# Tuning a nanobody against a putative pterin-4-alpha-carbinolamine dehydratase

The target was a putative bacterial pterin-4-alpha-carbinolamine dehydratase. The site was a mostly helical surface that mixed hydrophobic side chains with several glutamates.

Target sequence: MPPNRLTDEELETLSTRLPEWTSDGTTLSREFRFADFAAAFGFMSEVAEIAESLDHHPDWSNSWNRVAVSLTTHSAGGLTLLDLALAEAMDELAGRVPGGPTPDA

Starting nanobody (VHH, 120 residues): EVQLLESGGGEVQPGGSLRLSCAASGFLFRFFKMSWYRQAPGKQREWVSVINFQGDTDYAESVKGRFTISRDNAKNTLYLQMSSLRAEDTAVYYCAKGGGPGGGGIPLYWGQGTLVTVKP

Folding the sequences together gives this model.
């Protein structure tokens, strides 16, 4: 039932697929910054819909215009395709939100 | 906005086959599980099949072995291949964003439906 951990090949693709994320090998982390709270909350609301559909939820926090995210699959003891999918979805959604994150912010 | 557009319905003889398509737009299709539902005249809408983002599928017992759900994420399209059709399969078929077995969550977004009629 739990998804399998990412293969070494899949882990090697993380820097290309997720250039704004950092990883220690078992978690993926990123902080998103938006123009204001409404943009940050709108982003979180759209992510929540996808997280429910994946049945996989982020460990995240919001402070004003920032959303700090940490992804891992506890049942697998590390990163899985669910973490990758959610990270990719967050990147795509952030690029579509008005007032979305600025580069290197 | 979310749009779901079904096509491929029509009349078939018993034992025949049809392939339904659902063109999706207005959301990140590849990240969502997708379902087919159907509604026969005078009956409540019922779940038929679901496919998740990884391609795992499940089916209502009444259609197992006869229907195959699939998705093409590059084309944002959901499919239902129906074979060995019977009169009881006559219904309007609906594409839905989300959904699942046993009516666990009622989908909020549906297509307009496509009619499948299996002639007696």

All structures, and every verdict on whether a mutation helped, hurt or preserved binding, were computed rather than measured. Numbering runs sequentially along each chain, without an antibody scheme.

In the starting binder's CDR1, Leu28 rested on target Leu93 and Arg96, Phe31 and Phe32 shared target Ile50, Arg30 paired with target Glu88 and Glu92, and Lys33 made a backbone hydrogen bond to target Ser53. CDR2 contributed Phe53, while Lys97 in CDR3 formed a salt bridge with target Glu49.

## Round 1: F53L

F53L in the binder was predicted to weaken binding greatly. Phe53 had covered target Leu54, Leu82 and Ala85, and with leucine the complex could not be modelled reliably. This hydrophobic patch probably needed the broad aromatic ring. The starting design remained the current lead.

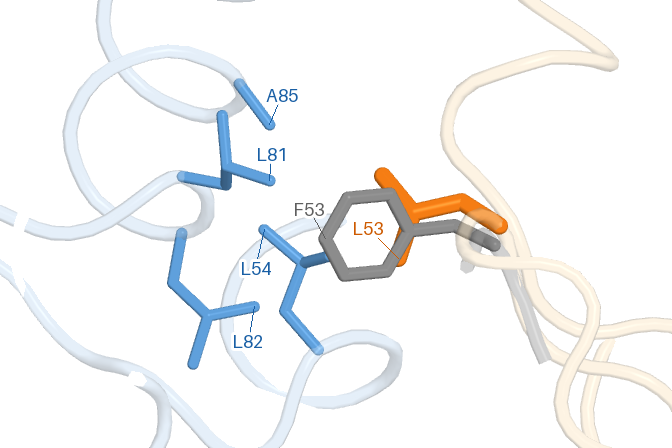
F53L beside target Leu54, Leu81, Leu82 and Ala85, with the old side chain gray, the new one orange and target residues blue. Dashes in these pictures mark polar contacts in a single prediction; some don't hold up in repeat predictions, and the text doesn't count them.

## Round 2: Q54L, G98E, G100L, P101R

Predicted binding after Q54L, G98E, G100L and P101R was stronger. In CDR3, Gly100 had made no lasting contact, whereas Leu100 lay against target Ala48, Glu49 and Glu52. Binder position 54 still only grazed target Leu81, and positions 98 and 101 remained without steady partners.

Leu100 was the likeliest contributor, since leucine can pack against alanine and the methylene groups of glutamate, but it was not tested alone. All four mutations were carried forward.

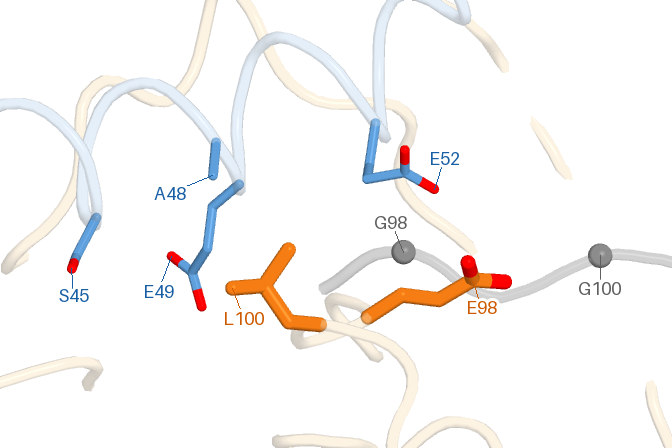
G100L and G98E near target Ser45, Ala48, Glu49 and Glu52, with the old binder superposed on the new pose.

## Round 3: F31W, F53Y, L100Y, Y109F

The set F31W, F53Y, L100Y and Y109F underperformed the current lead in the prediction. Binder Trp31 kept its predecessor's packing and added hydrogen bonds to target Ser53 and Glu92. Tyr53 reached target Leu82 as well as Leu54 and Ala85, Tyr100 kept the same partners, and position 109 lost a marginal contact with target Glu49. The contacts did not explain the decline.

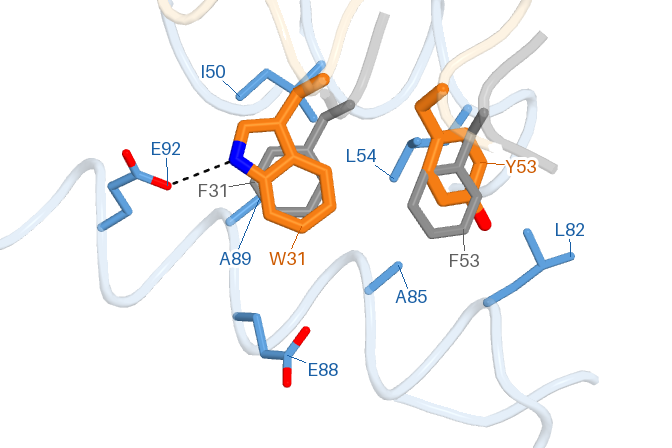
F31W and F53Y among target Ile50, Leu54, Leu82, Ala85, Glu88, Ala89 and Glu92.

## Round 4: F31R

With F31R, the binder was predicted to rank below the current lead. Phe31 had sat against target Ile50, Ala85, Glu88 and Ala89. Arginine lost Ala85 and gained a salt bridge with target Glu92, which apparently did not repay the loss of a ring on this largely nonpolar patch.

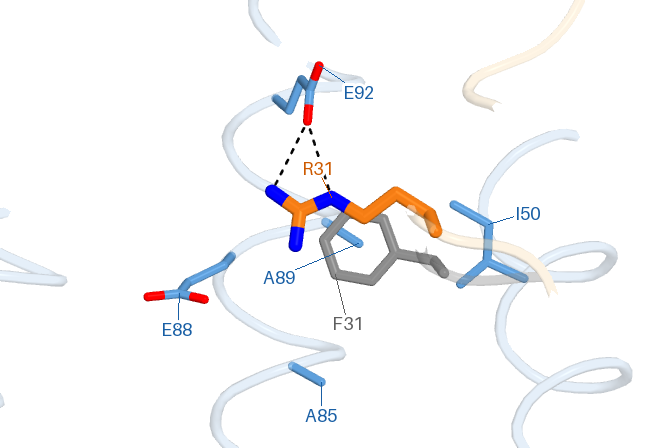
F31R with target Ile50, Ala85, Glu88, Ala89 and Glu92.

## Round 5: F32Y, L54E

Next came F32Y and L54E, which gave a tighter predicted binder than the current lead. Tyr32 preserved the packing against target Glu49, Ile50 and Ser53 and added a hydrogen bond to Glu49, a natural partner for its hydroxyl. Binder position 54 went from brushing target Leu81 to brushing Leu82. The hydrogen bond was a plausible cause, although the two mutations were not separated. Both were kept.

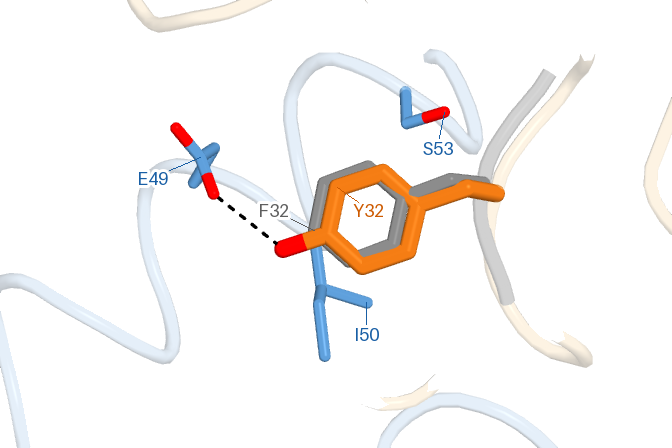
F32Y beside target Glu49, Ile50 and Ser53.

## Round 6: G99K, L100R

For G99K and L100R, the computed change in binding was a decrease. Lys99 turned a glancing contact with target Glu49 into packing and a salt bridge. However, Arg100 traded target Ala48 and Glu49 for Glu52, and binder Leu28 lost a contact it had acquired with target Ile50. The lost packing may have outweighed the new charge pair.

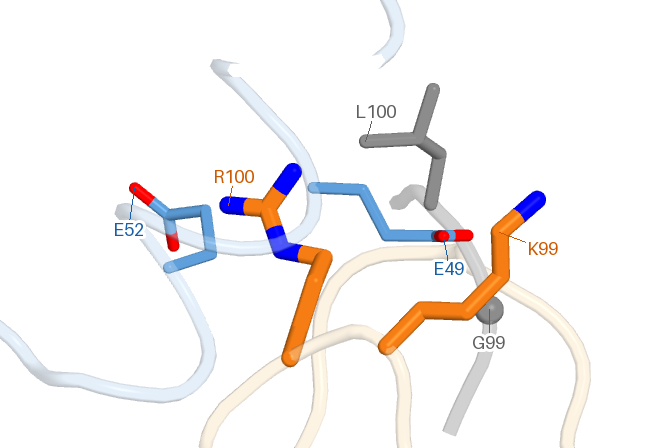
L100R and G99K near target Glu49 and Glu52, with the old binder superposed on the new pose.

## Round 7: Y32H, K97R, G99Y, L100I

Y32H, K97R, G99Y and L100I together were predicted to weaken binding sharply. His32 held only target Ile50, losing Ser53 and both the packing and hydrogen bond with Glu49. Ile100 kept target Glu49 but lost Ala48, Tyr99 found no steady partner, and Arg97 preserved the salt bridge. Thinner contacts at binder positions 32 and 100 offered a possible explanation.

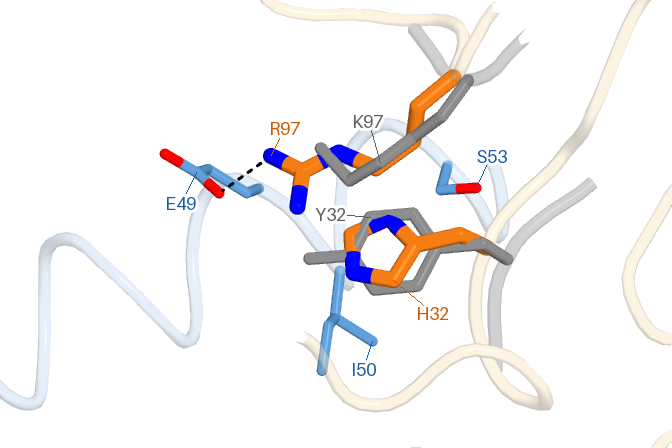
Y32H and K97R with target Glu49, Ile50 and Ser53.

## Round 8: R30H, K33L, F53L, K97H

Modelled binding after R30H, K33L, F53L and K97H was far weaker, and no dependable pose emerged. Mostly neutral histidines replaced the binder's salt-bridge partners for target Glu88, Glu92 and Glu49. That could have hurt, but F53L had already caused a large drop alone.

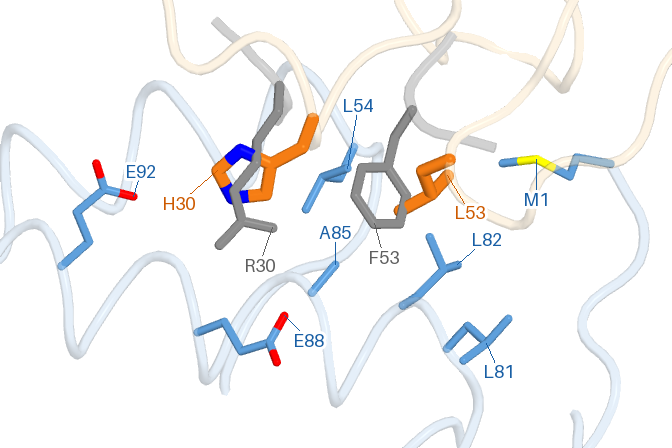
F53L and R30H with target residues including Leu54, Leu82, Ala85, Glu88 and Glu92.

## Round 9: F31R, G99Y

The pair F31R and G99Y fell far short of the current lead in predicted binding, leaving the pose uncertain. F31R alone had cost less in an earlier lead, so replacing the binder's flexible Gly99, beside target Glu49, may have compounded the loss of the Phe31 ring.

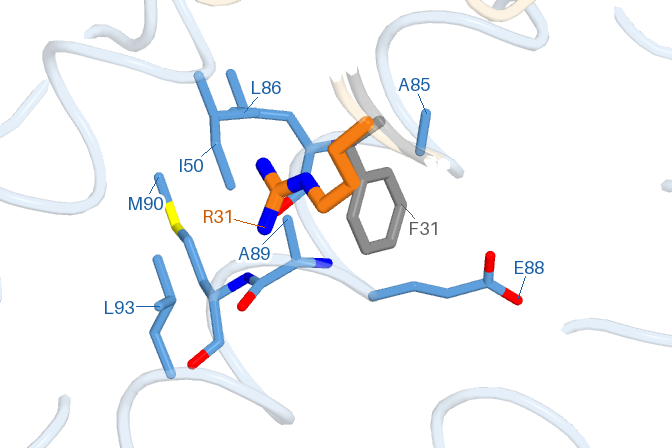
F31R near target Ile50, Ala85, Glu88 and Ala89, with the variant superposed on the earlier pose.

## Round 10: L28D, Y32I, E98P, R101K

With L28D, Y32I, E98P and R101K, the binder was expected to rank far below the current lead. It could not be placed with confidence, so the new contacts were unknown. Asp28 put a charge where leucine had met target Ile50, Leu93 and Arg96, Ile32 lacked a hydroxyl for target Glu49, and Pro98 might have distorted CDR3.

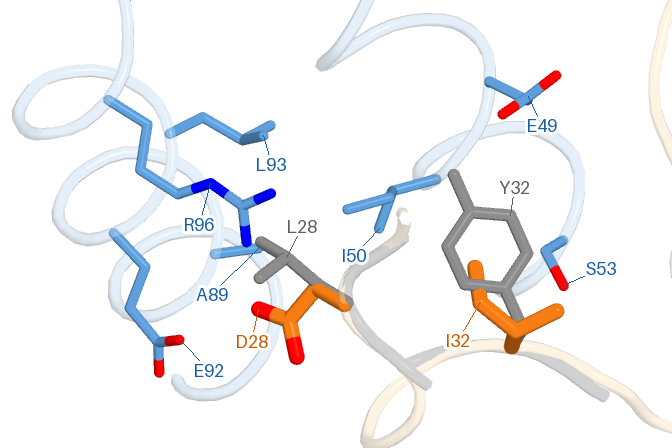
Y32I and L28D near target Glu49, Ile50, Ser53, Leu93 and Arg96, with the variant superposed on the earlier pose.

## Round 11: L28K, Y32L, L100Y, R101W

This round tested L28K, Y32L, L100Y and R101W, and the result was a much looser predicted binder with no trustworthy pose. Again, binder position 28 became charged and position 32 lost its ring. Disrupted packing around target Ile50 was a reasonable suspicion, though no mutation could be singled out.

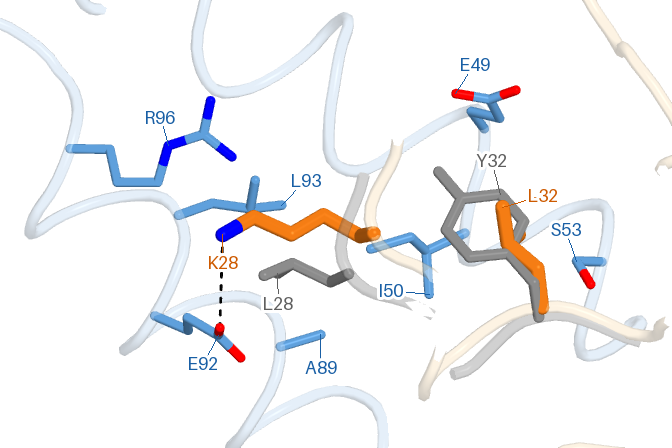
L28K and Y32L with target residues including Glu49, Ile50, Ser53, Leu93 and Arg96.

## Round 12: R30E, Y32H, K33T, E98H

For R30E, Y32H, K33T and E98H, the computed effect was a large decrease in binding, without a reliable pose. Glu30 reversed the charge facing target Glu88 and Glu92, probably turning attraction into repulsion. The binder also gave up the tyrosine that had bonded to target Glu49.

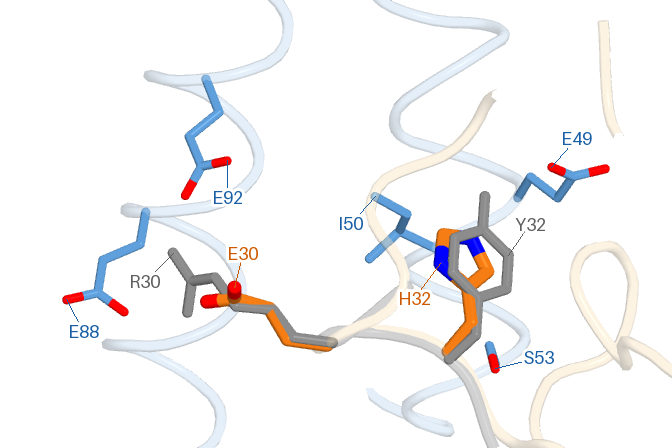
Y32H and R30E near target Glu49, Ile50, Ser53, Glu88 and Glu92, with the variant superposed on the earlier pose.

## Round 13: P107L

P107L in the binder was predicted to strengthen binding. Neither proline nor leucine at this CDR3 position touched the target consistently, and binder Leu28 lost its contact with target Arg96. These contacts did not account for the gain, though removing proline might have let the loop settle better. The mutation joined the current lead.

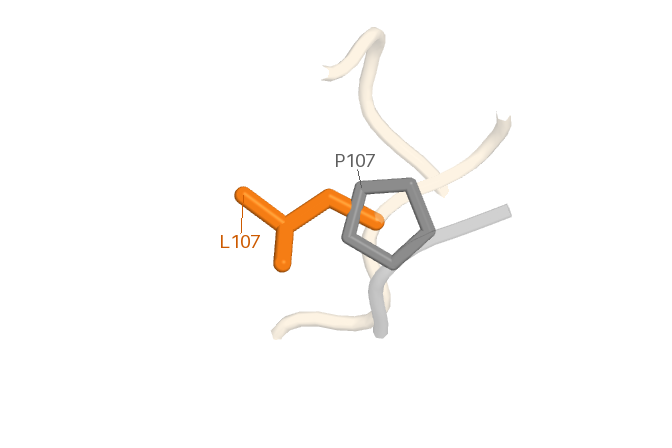
P107L, with no target residue close enough to be drawn.

## Round 14: G99Y, L100Q

Predicted binding after G99Y and L100Q was much weaker. Leu100 had by now combined packing against target Ala48, Glu49 and Glu52 with a backbone hydrogen bond to Glu49, and Gln100 retained only Glu52. Tyr99 leaned on target Glu49 and binder Leu28 regained target Arg96, but these contacts apparently could not offset losing the leucine, the glycine or both.

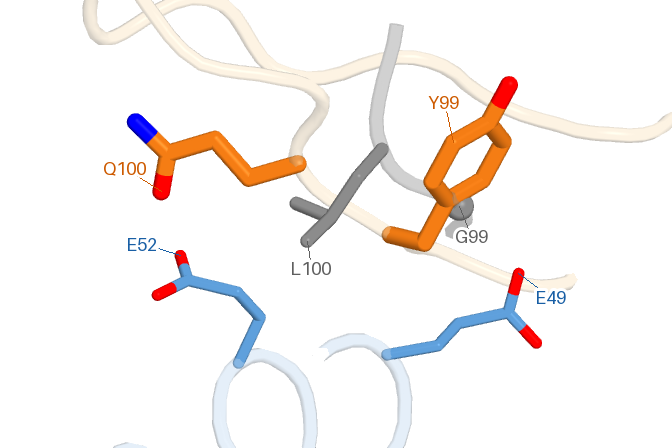
L100Q and G99Y near target Glu49 and Glu52, with the old binder superposed on the new pose.

## Round 15: K33R

K33R roughly matched the current lead in predicted binding. Arg33 kept the backbone hydrogen bond to target Ser53, packed against that residue and added hydrogen bonds to the backbone of target Glu52 and Ser53. Those bonds may merely have replaced bonds to water. Lys33 stayed.

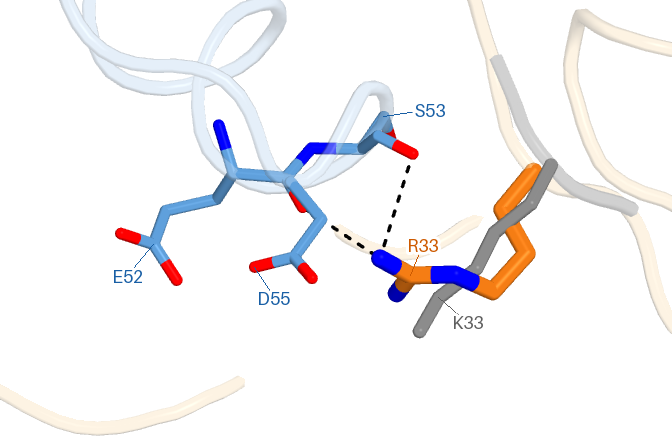
K33R beside target Glu52, Ser53 and Asp55.

## Round 16: R30Y, F31M, Y32R, K33Y

With R30Y, F31M, Y32R and K33Y, the binder was predicted to rank far below the current lead, and its placement was unresolved. Removing both CDR1 rings around target Ile50, along with the salt bridge to target Glu92, probably dismantled the center of the interface.

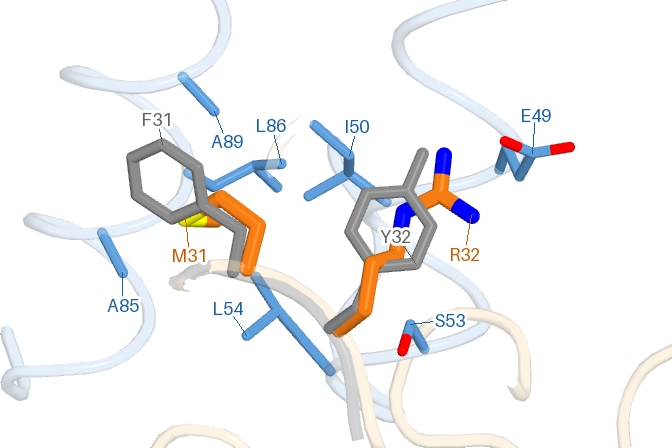
F31M and Y32R near target Glu49, Ile50, Ser53, Ala85 and Ala89, with the variant superposed on the earlier pose.

## The final design and what the target wants

The best design came from round 13 and carried F32Y, Q54E, G98E, G100L, P101R and P107L. Its predicted binding was far better than the start's, with a confidently modelled interface.

Final sequence: EVQLLESGGGEVQPGGSLRLSCAASGFLFRFYKMSWYRQAPGKQREWVSVINFEGDTDYAESVKGRFTISRDNAKNTLYLQMSSLRAEDTAVYYCAKEGLRGGGGILLYWGQGTLVTVKP

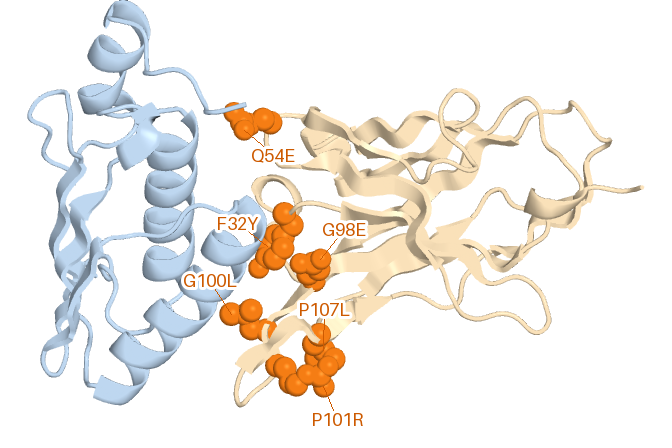
The final complex, with the target pale blue, the binder pale orange and side chains that differ from the start as orange spheres.

The predictions favored an aromatic core on the binder: Phe31 against target Ile50, Ala85, Glu88 and Ala89, Phe53 against target Leu54 and Ala85, and Tyr32 both packing and hydrogen bonding to target Glu49. Leucines flanked it, with Leu28 on target Ile50 and Leu93, and Leu100 on target Ala48, Glu49 and Glu52. Positive Arg30 and Lys97 paired with target Glu92 and Glu49, respectively. Binder position 33 accepted lysine or arginine, Glu54 rested on target Leu82, and leucine beat proline at binder position 107, away from the interface.

Single mutations argued against leucine at binder position 53 and arginine at 31. Combined mutations argued, less directly, against charge at 28, an acid at 30, losing tyrosine at 32, bulk at 99 and polar replacements at 100. Despite the target's many glutamates, the predictions did not favor new salt bridges that came at the cost of hydrophobic packing.